Student: How does a minibinder cover exposed aromatic and aliphatic side chains while satisfying the polar groups and backbone beside them? That is the problem at this site on a hemolysin-type calcium-binding region from Lyngbya.

The target is: MTTLNFDENTYLQQHSDVAEAVAEGRLGSGYEHWVKFGFNEGRTPQIPFNEQFYLDFNPDVTEAVTNGNFVTGFEHYALFGASENRASVGSETREGSQLQ

The starting binder is: SDENKIVTLTFLVDGEIITLEVPKKDAKKIIKEKLKKVIEKLKLKDYTLSSKTVLDKDGKKATIFRLYDDKKLAIMSVAVKVDEDFSLN

Predicted complex (target, then binder):
């Protein structure tokens, strides 16, 4: 069994618009945002992920999302792409040493 | 038969990604129990469950079950990676 748990603080740190809404009382939590909107917007709960990058660099996934097989590129990444060793972000957006 | 073969279930649910390797004979019950827990936790009254058959990168068959709320927003999905047709019926 392998599990990646939801982390409220990480989600809010990665999504400042959501953090603002929670702080202003427009949402109860980042978890609430993910369940209501984040899943369908392709937002990652724990890992670096860029929806547009993923779709751009995986045209087979883009076709599958367009055809309605997946809701978002992130859904494909979560269910298949990570185990298929597909990159979730470009090298310049990953945590690490690469700068221009 | 291959009812004892190990299959992979990958869930995207509750902001989590959960991967289980289970005997095929147990997969339906495990998925149904998780669906029931999510429906109860979120107090869903009108929900829809869809099924999609897809091919993975190697051409192997998998089935995606996806739970939608009453606003037709996706809440949970699970991929059943078994390289054959799979049904919850």
């Amino acid at each position: 069994m392998t599990t990646l748990n939801f982390d409220e603080n990480t989600y809010l740190q990665q999504h400042s618009d959501v953090a603002e809404a929670v702080a202003e009382g427009r949402l109860g939590s980042g978890y609430e945002h993910w369940v209501k909107f984040g899943f369908n917007e392709g937002r990652t709960p724990q890992i670096p992920f860029n929806e547009q990058f993923y779709l751009d660099f995986n045209p087979d996934v883009t076709e599958a999302v367009t055809n309605g097989n997946f809701v978002t590129g992130f859904e494909h990444y979560a269910l298949f792409g990570a185990s298929e060793n597909r990159a979730s972000v470009g090298s310049e957006t990953r945590e690490g040493s690469q700068l221009q | 038969s291959d009812e004892n073969k190990i299959v992979t279930l990958t869930f995207l649910v509750d902001g989590e990604i959960i991967t289980l390797e289970v005997p095929k004979k147990d997969a339906k019950k495990i998925i149904k129990e998780k669906l029931k827990k999510v429906i109860e936790k979120l107090k869903l009254k009108d929900y829809t469950l869809s099924s999609k058959t897809v091919l993975d990168k190697d051409g192997k068959k998998a089935t995606i079950f996806r739970l939608y709320d009453d606003k037709k927003l996706a809440i949970m999905s699970v991929a059943v990676k078994v390289d054959e047709d799979f049904s919850l019926n």

Tutor: The structures here are models, so read every effect on binding as a prediction rather than a measurement. Each mutant is compared with the baseline, the best design up to that point.

Student: What does L12→I do in the binder's first strand?

Tutor: Predicted affinity is about the same, so the baseline stays. Leucine lies against target W34, F39, F74, E75 and A78. Isoleucine, which branches nearer the backbone, trades target F74 for L79, while binder I17 leaves target L4 for F74. These exchanges may offset one another.

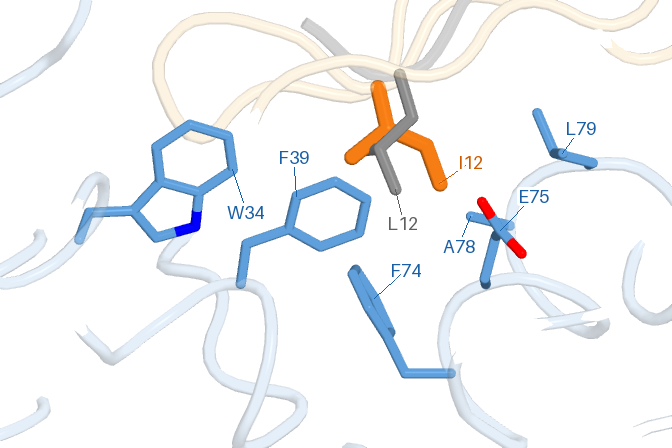
L12→I, with the old side chain in gray, the new in orange, and target W34, F39, F74, E75, A78 and L79 in blue. The close-ups each come from a single predicted structure, whose polar contacts are dashed; only those that persist from model to model count as bonds in the text.

Student: And V7→I + E16→Q + D56→L?

Tutor: Predicted affinity is higher, and this becomes the baseline. In strand 2, Q16 keeps glutamate's contacts with target L4 and N5 and adds a hydrogen bond to N5. In strand 3, L56 replaces a carboxylate against target F80, plausibly suiting that ring better. Position 7 in strand 1 has no lasting contact either way. Binder K57 loses its backbone hydrogen bond to target E84 and sits near the like-charged target R86. This mutant alone cannot assign the credit.

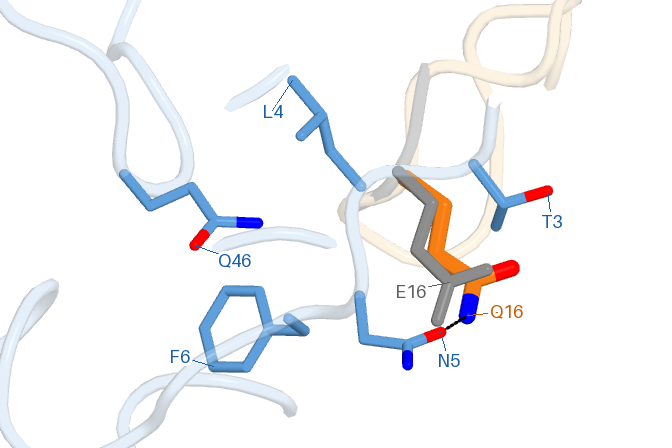
E16→Q with target T3, L4, N5, F6 and Q46.

Student: What about V82→A, in a binder loop?

Tutor: It is favored by the calculation and carried forward. Neither residue touches the target consistently, and binder Q16 loses its packing against target N5 while keeping the hydrogen bond. The contacts do not explain the gain.

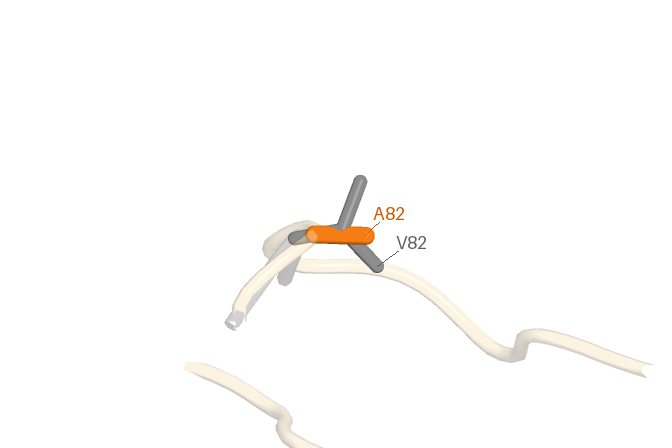
V82→A, with no target residue near enough to draw.

Student: How does A79→H fare in strand 5?

Tutor: It is expected to reduce affinity greatly. Binder A79 rests against target L79 and F80, whereas the histidine mutant cannot be placed reliably on the target. A polar ring may not fit where a methyl group does.

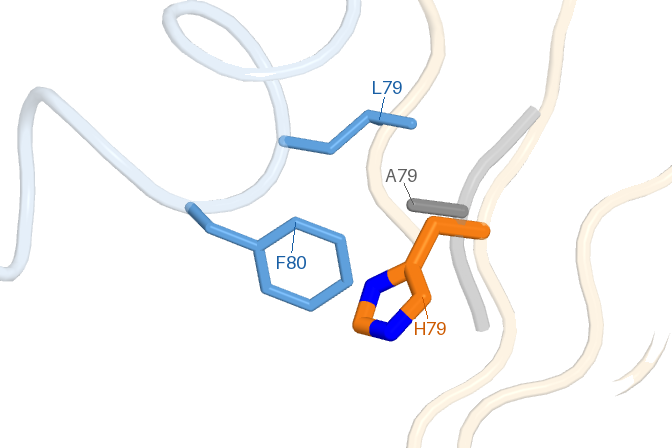
A79→H beside target L79 and F80.

Student: And A79→I at the same position?

Tutor: Predicted affinity is again far lower, with no dependable binding geometry. Isoleucine is nonpolar, like target L79 and F80, so bulk is the likelier problem shared by these substitutions. Alanine stays.

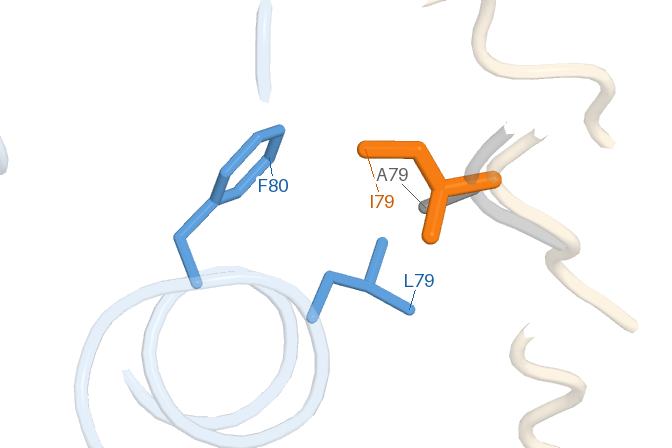
A79→I beside target L79 and F80.

Student: What does L12→I do on the present baseline?

Tutor: Here it is strongly disfavored by the calculation. Isoleucine again exchanges target F74 for L79, and binder I17 reaches F74, while binder G15 gains a backbone hydrogen bond with target F6. Position 12 makes the same contacts as in the earlier, neutral mutant, so they do not explain the difference. Tolerance in one sequence need not carry over to another.

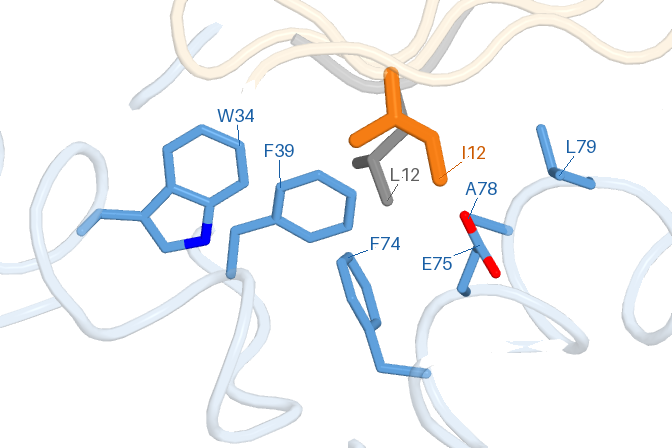
L12→I among target W34, F39, F74, E75, A78 and L79.

Student: What happens with Q16→E, which restores the starting residue?

Tutor: The predicted effect is strongly negative. The hydrogen bond to target N5 disappears, and glutamate only grazes target L4. Binder I17 and T19 also lose their backbone pairing with target L4 and T2. This supports a neutral amide at position 16, perhaps because it steadies the strand, although the starting design manages that pairing with glutamate.

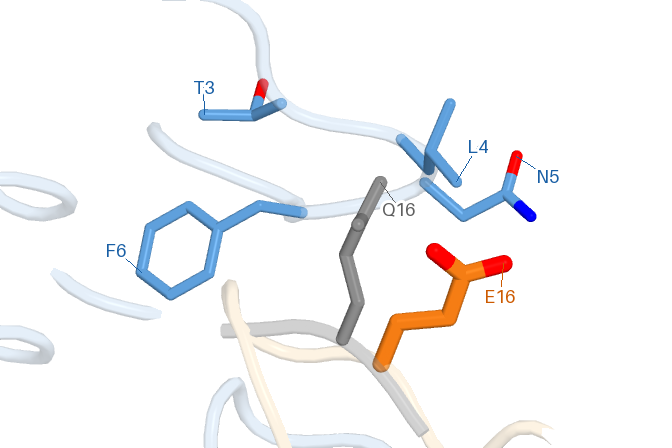
Q16→E with target T3, L4, N5 and F6.

Student: And I17→F, next along strand 2?

Tutor: That mutant is a poorer predicted binder. Isoleucine touches target L4 and A78 and pairs with the L4 backbone. Phenylalanine instead meets target Q46, F74, Y77, A78 and A82, its backbone bonding to Q46. Binder T19 loses its pairing with target T2, and binder L12 loses target W34. The ring seems to find new surface at the expense of strand alignment.

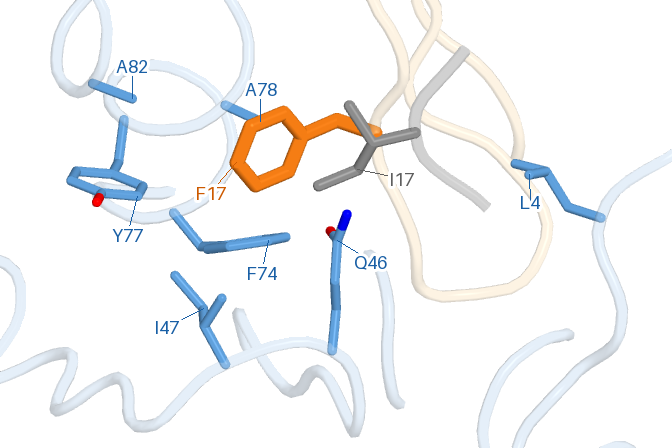
I17→F among target L4, Q46, I47, F74, Y77, A78 and A82.

Student: What is the prediction for L12→T?

Tutor: Predicted affinity is much lower. Of leucine's partners, threonine retains only target F39. Binder I17 gains target F74 and binder G15 pairs with target F6, but a short, polar side chain probably leaves the aromatic patch poorly covered.

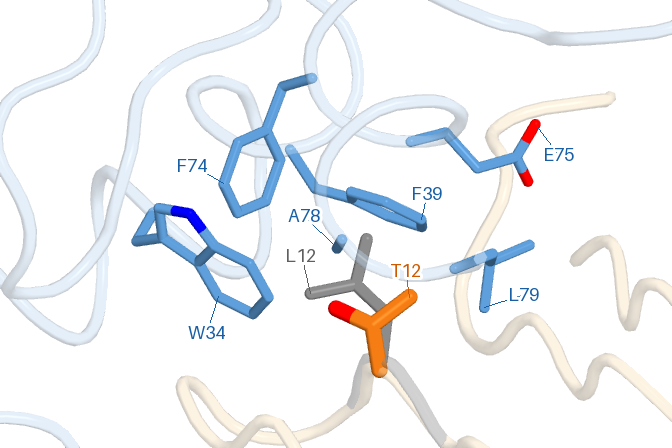
L12→T among target W34, F39, F74, E75, A78 and L79.

Student: How about L12→V + Q16→R + K81→R?

Tutor: The combination is expected to reduce affinity sharply. Valine keeps target W34 and F39 and adds L79, but loses F74, E75 and A78. Binder R16 still hydrogen-bonds to target N5. In strand 5, R81 retains target F80 and S83 but lacks lysine's bond to the target L79 backbone. Losing leucine is a plausible cause, though the effects are not separated.

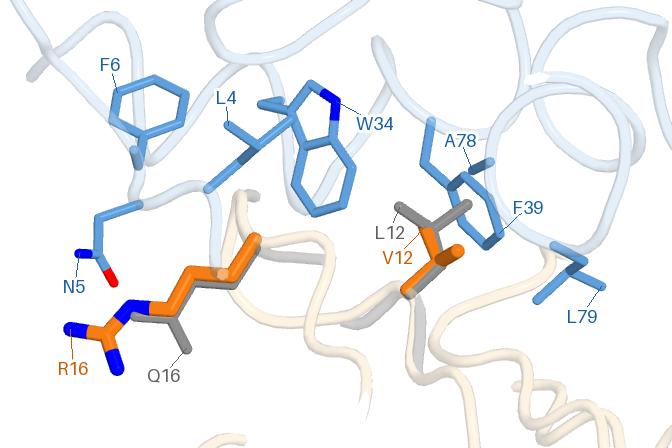
L12→V + Q16→R with target L4, N5, F6, W34, F39, A78 and L79.

Student: And L12→P + Q16→V + I17→T?

Tutor: This is a far poorer predicted binder, with no trustworthy placement on the target. In the baseline, these positions cover the patch around target W34 and engage target N5 and L4. Proline removes a strand's backbone NH, valine lacks glutamine's amide, and threonine offers less nonpolar surface than isoleucine. Any of these could contribute.

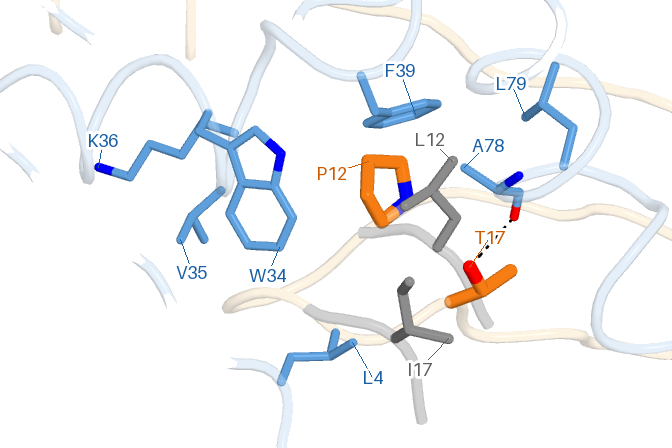
L12→P + I17→T with target L4, W34, V35, K36, F39, A78 and L79.

Student: What follows from D14→W + V54→Y + A79→M?

Tutor: The predicted effect is large and negative, and the bound arrangement is uncertain. In the baseline, loop residue D14 hydrogen-bonds to target Y31, V54 in strand 3 touches target N69 and F80, and A79 meets target L79 and F80. Every replacement is bulkier. Methionine fits the pattern at binder position 79, but cannot be singled out.

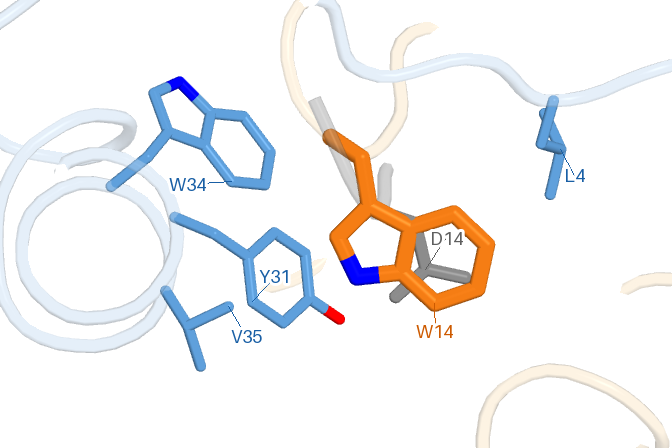
D14→W with target L4, Y31, W34 and V35.

Student: What does G15→L do in the loop before strand 2?

Tutor: It is heavily disfavored by the calculation. Glycine only brushes the target, whereas leucine contacts target F6, Y31 and W34 and takes over the backbone pairing with target L4. Binder I17 shifts to target T2, Q16 loses its bond to target N5, and L12 loses target W34. Making room for a side chain appears to push the strand out of register.

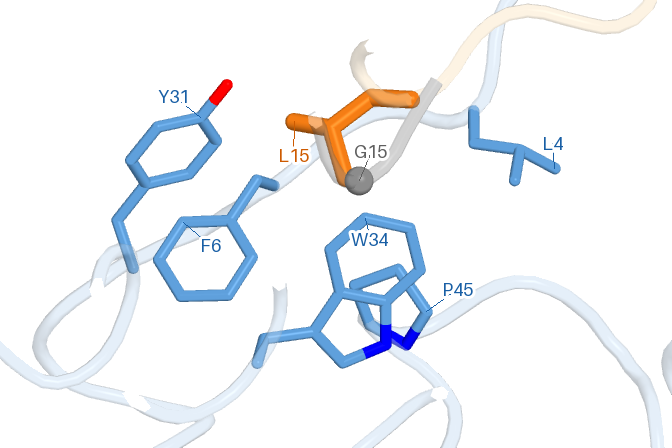
G15→L among target L4, F6, Y31, W34 and P45.

Student: And D85→E, in the loop near the binder's C-terminus?

Tutor: It is expected to enhance affinity, and joins the baseline. Neither acid has a persistent target contact. Elsewhere, the backbone of binder G15 gains hydrogen bonds with target F6 and Q46. An indirect effect is possible, but the F6 bond also appears in disfavored mutants, so the cause remains unclear.

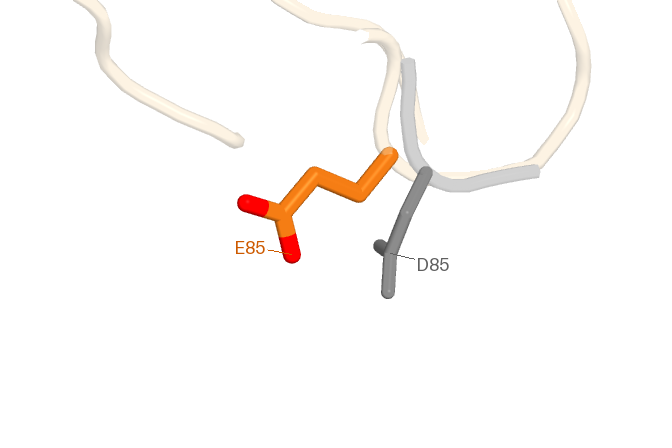
D85→E, with no target residue near enough to draw.

Student: How does A62→W fare in strand 4?

Tutor: Predicted affinity is far lower. Both side chains touch target F80, but with tryptophan, binder G15 loses its bonds to target F6 and Q46, and binder V54 loses target N69. The large indole may displace the binder enough to disturb distant contacts.

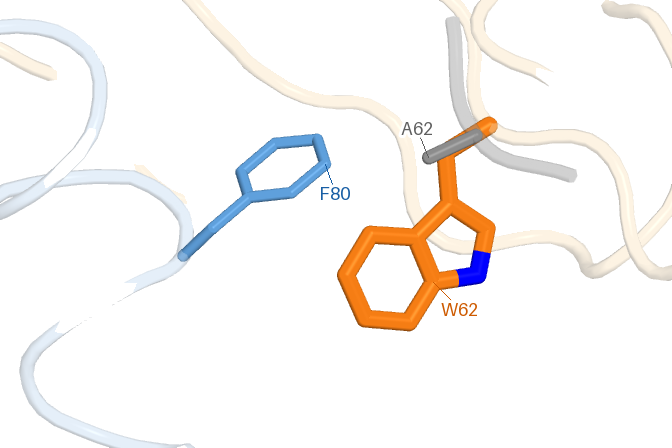
A62→W beside target F80.

Student: What about E3→K + L12→I + K81→N?

Tutor: That is a much poorer predicted binder. Loop position 3 makes no sustained contact before or after. I12 again swaps target F74 for L79, and binder I17 loses its packing against target L4. N81 gives up lysine's contact with target F80 and its hydrogen bonds to target L79 and S83, presumably for lack of reach. The changes at 12 and 81 are both suspects.

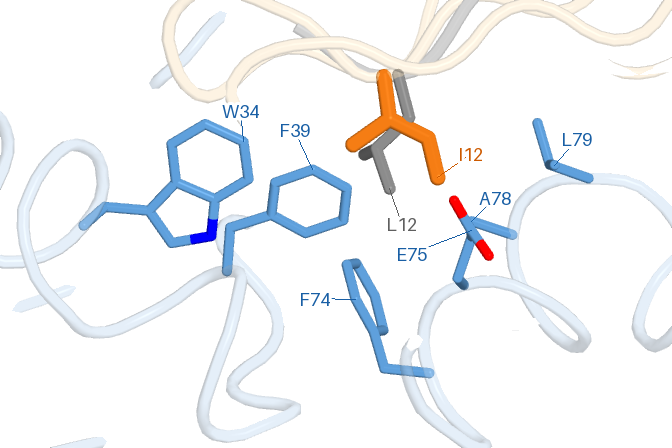
L12→I with target W34, F39, F74, E75, A78 and L79.

Student: Where does that leave the design?

Tutor: The best overall carries V7→I + E16→Q + D56→L + V82→A + D85→E. Its predicted affinity is far higher than the starting binder's, and its interface is modeled with confidence.

Its sequence is: SDENKIITLTFLVDGQIITLEVPKKDAKKIIKEKLKKVIEKLKLKDYTLSSKTVLLKDGKKATIFRLYDDKKLAIMSVAVKADEEFSLN

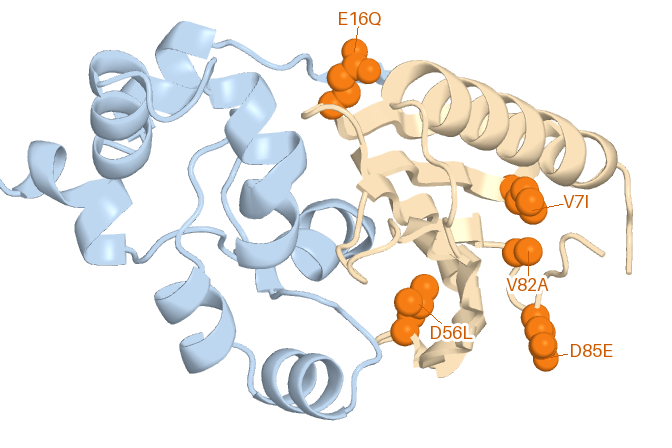
The whole final complex, with the target in pale blue, the binder in pale orange, and side chains that differ from the start as orange spheres.

Student: So what does this target want from a binder?

Tutor: The predictions favor leucine at binder position 12, against target W34, F39 and F74. They also favor a strand held in register, with I17 and T19 paired to target L4 and T2, a neutral Q16 bonding to target N5, and glycine at 15. Around target L79 and F80, the preferred binder is nonpolar, with V54, L56, I64 and small alanines at 62 and 79, while its long K81 reaches target S83 and the L79 backbone. Binder D14 bonds to target Y31 and R66 forms a salt bridge with target E75, though neither is tested alone.

The predictions argue against extra bulk at binder positions 15, 17, 62 and 79, glutamate at 16, and beta-branched replacements at 12. They favor side chains that fit the available space and preserve the backbone pairing, even where a larger one would touch more of the target.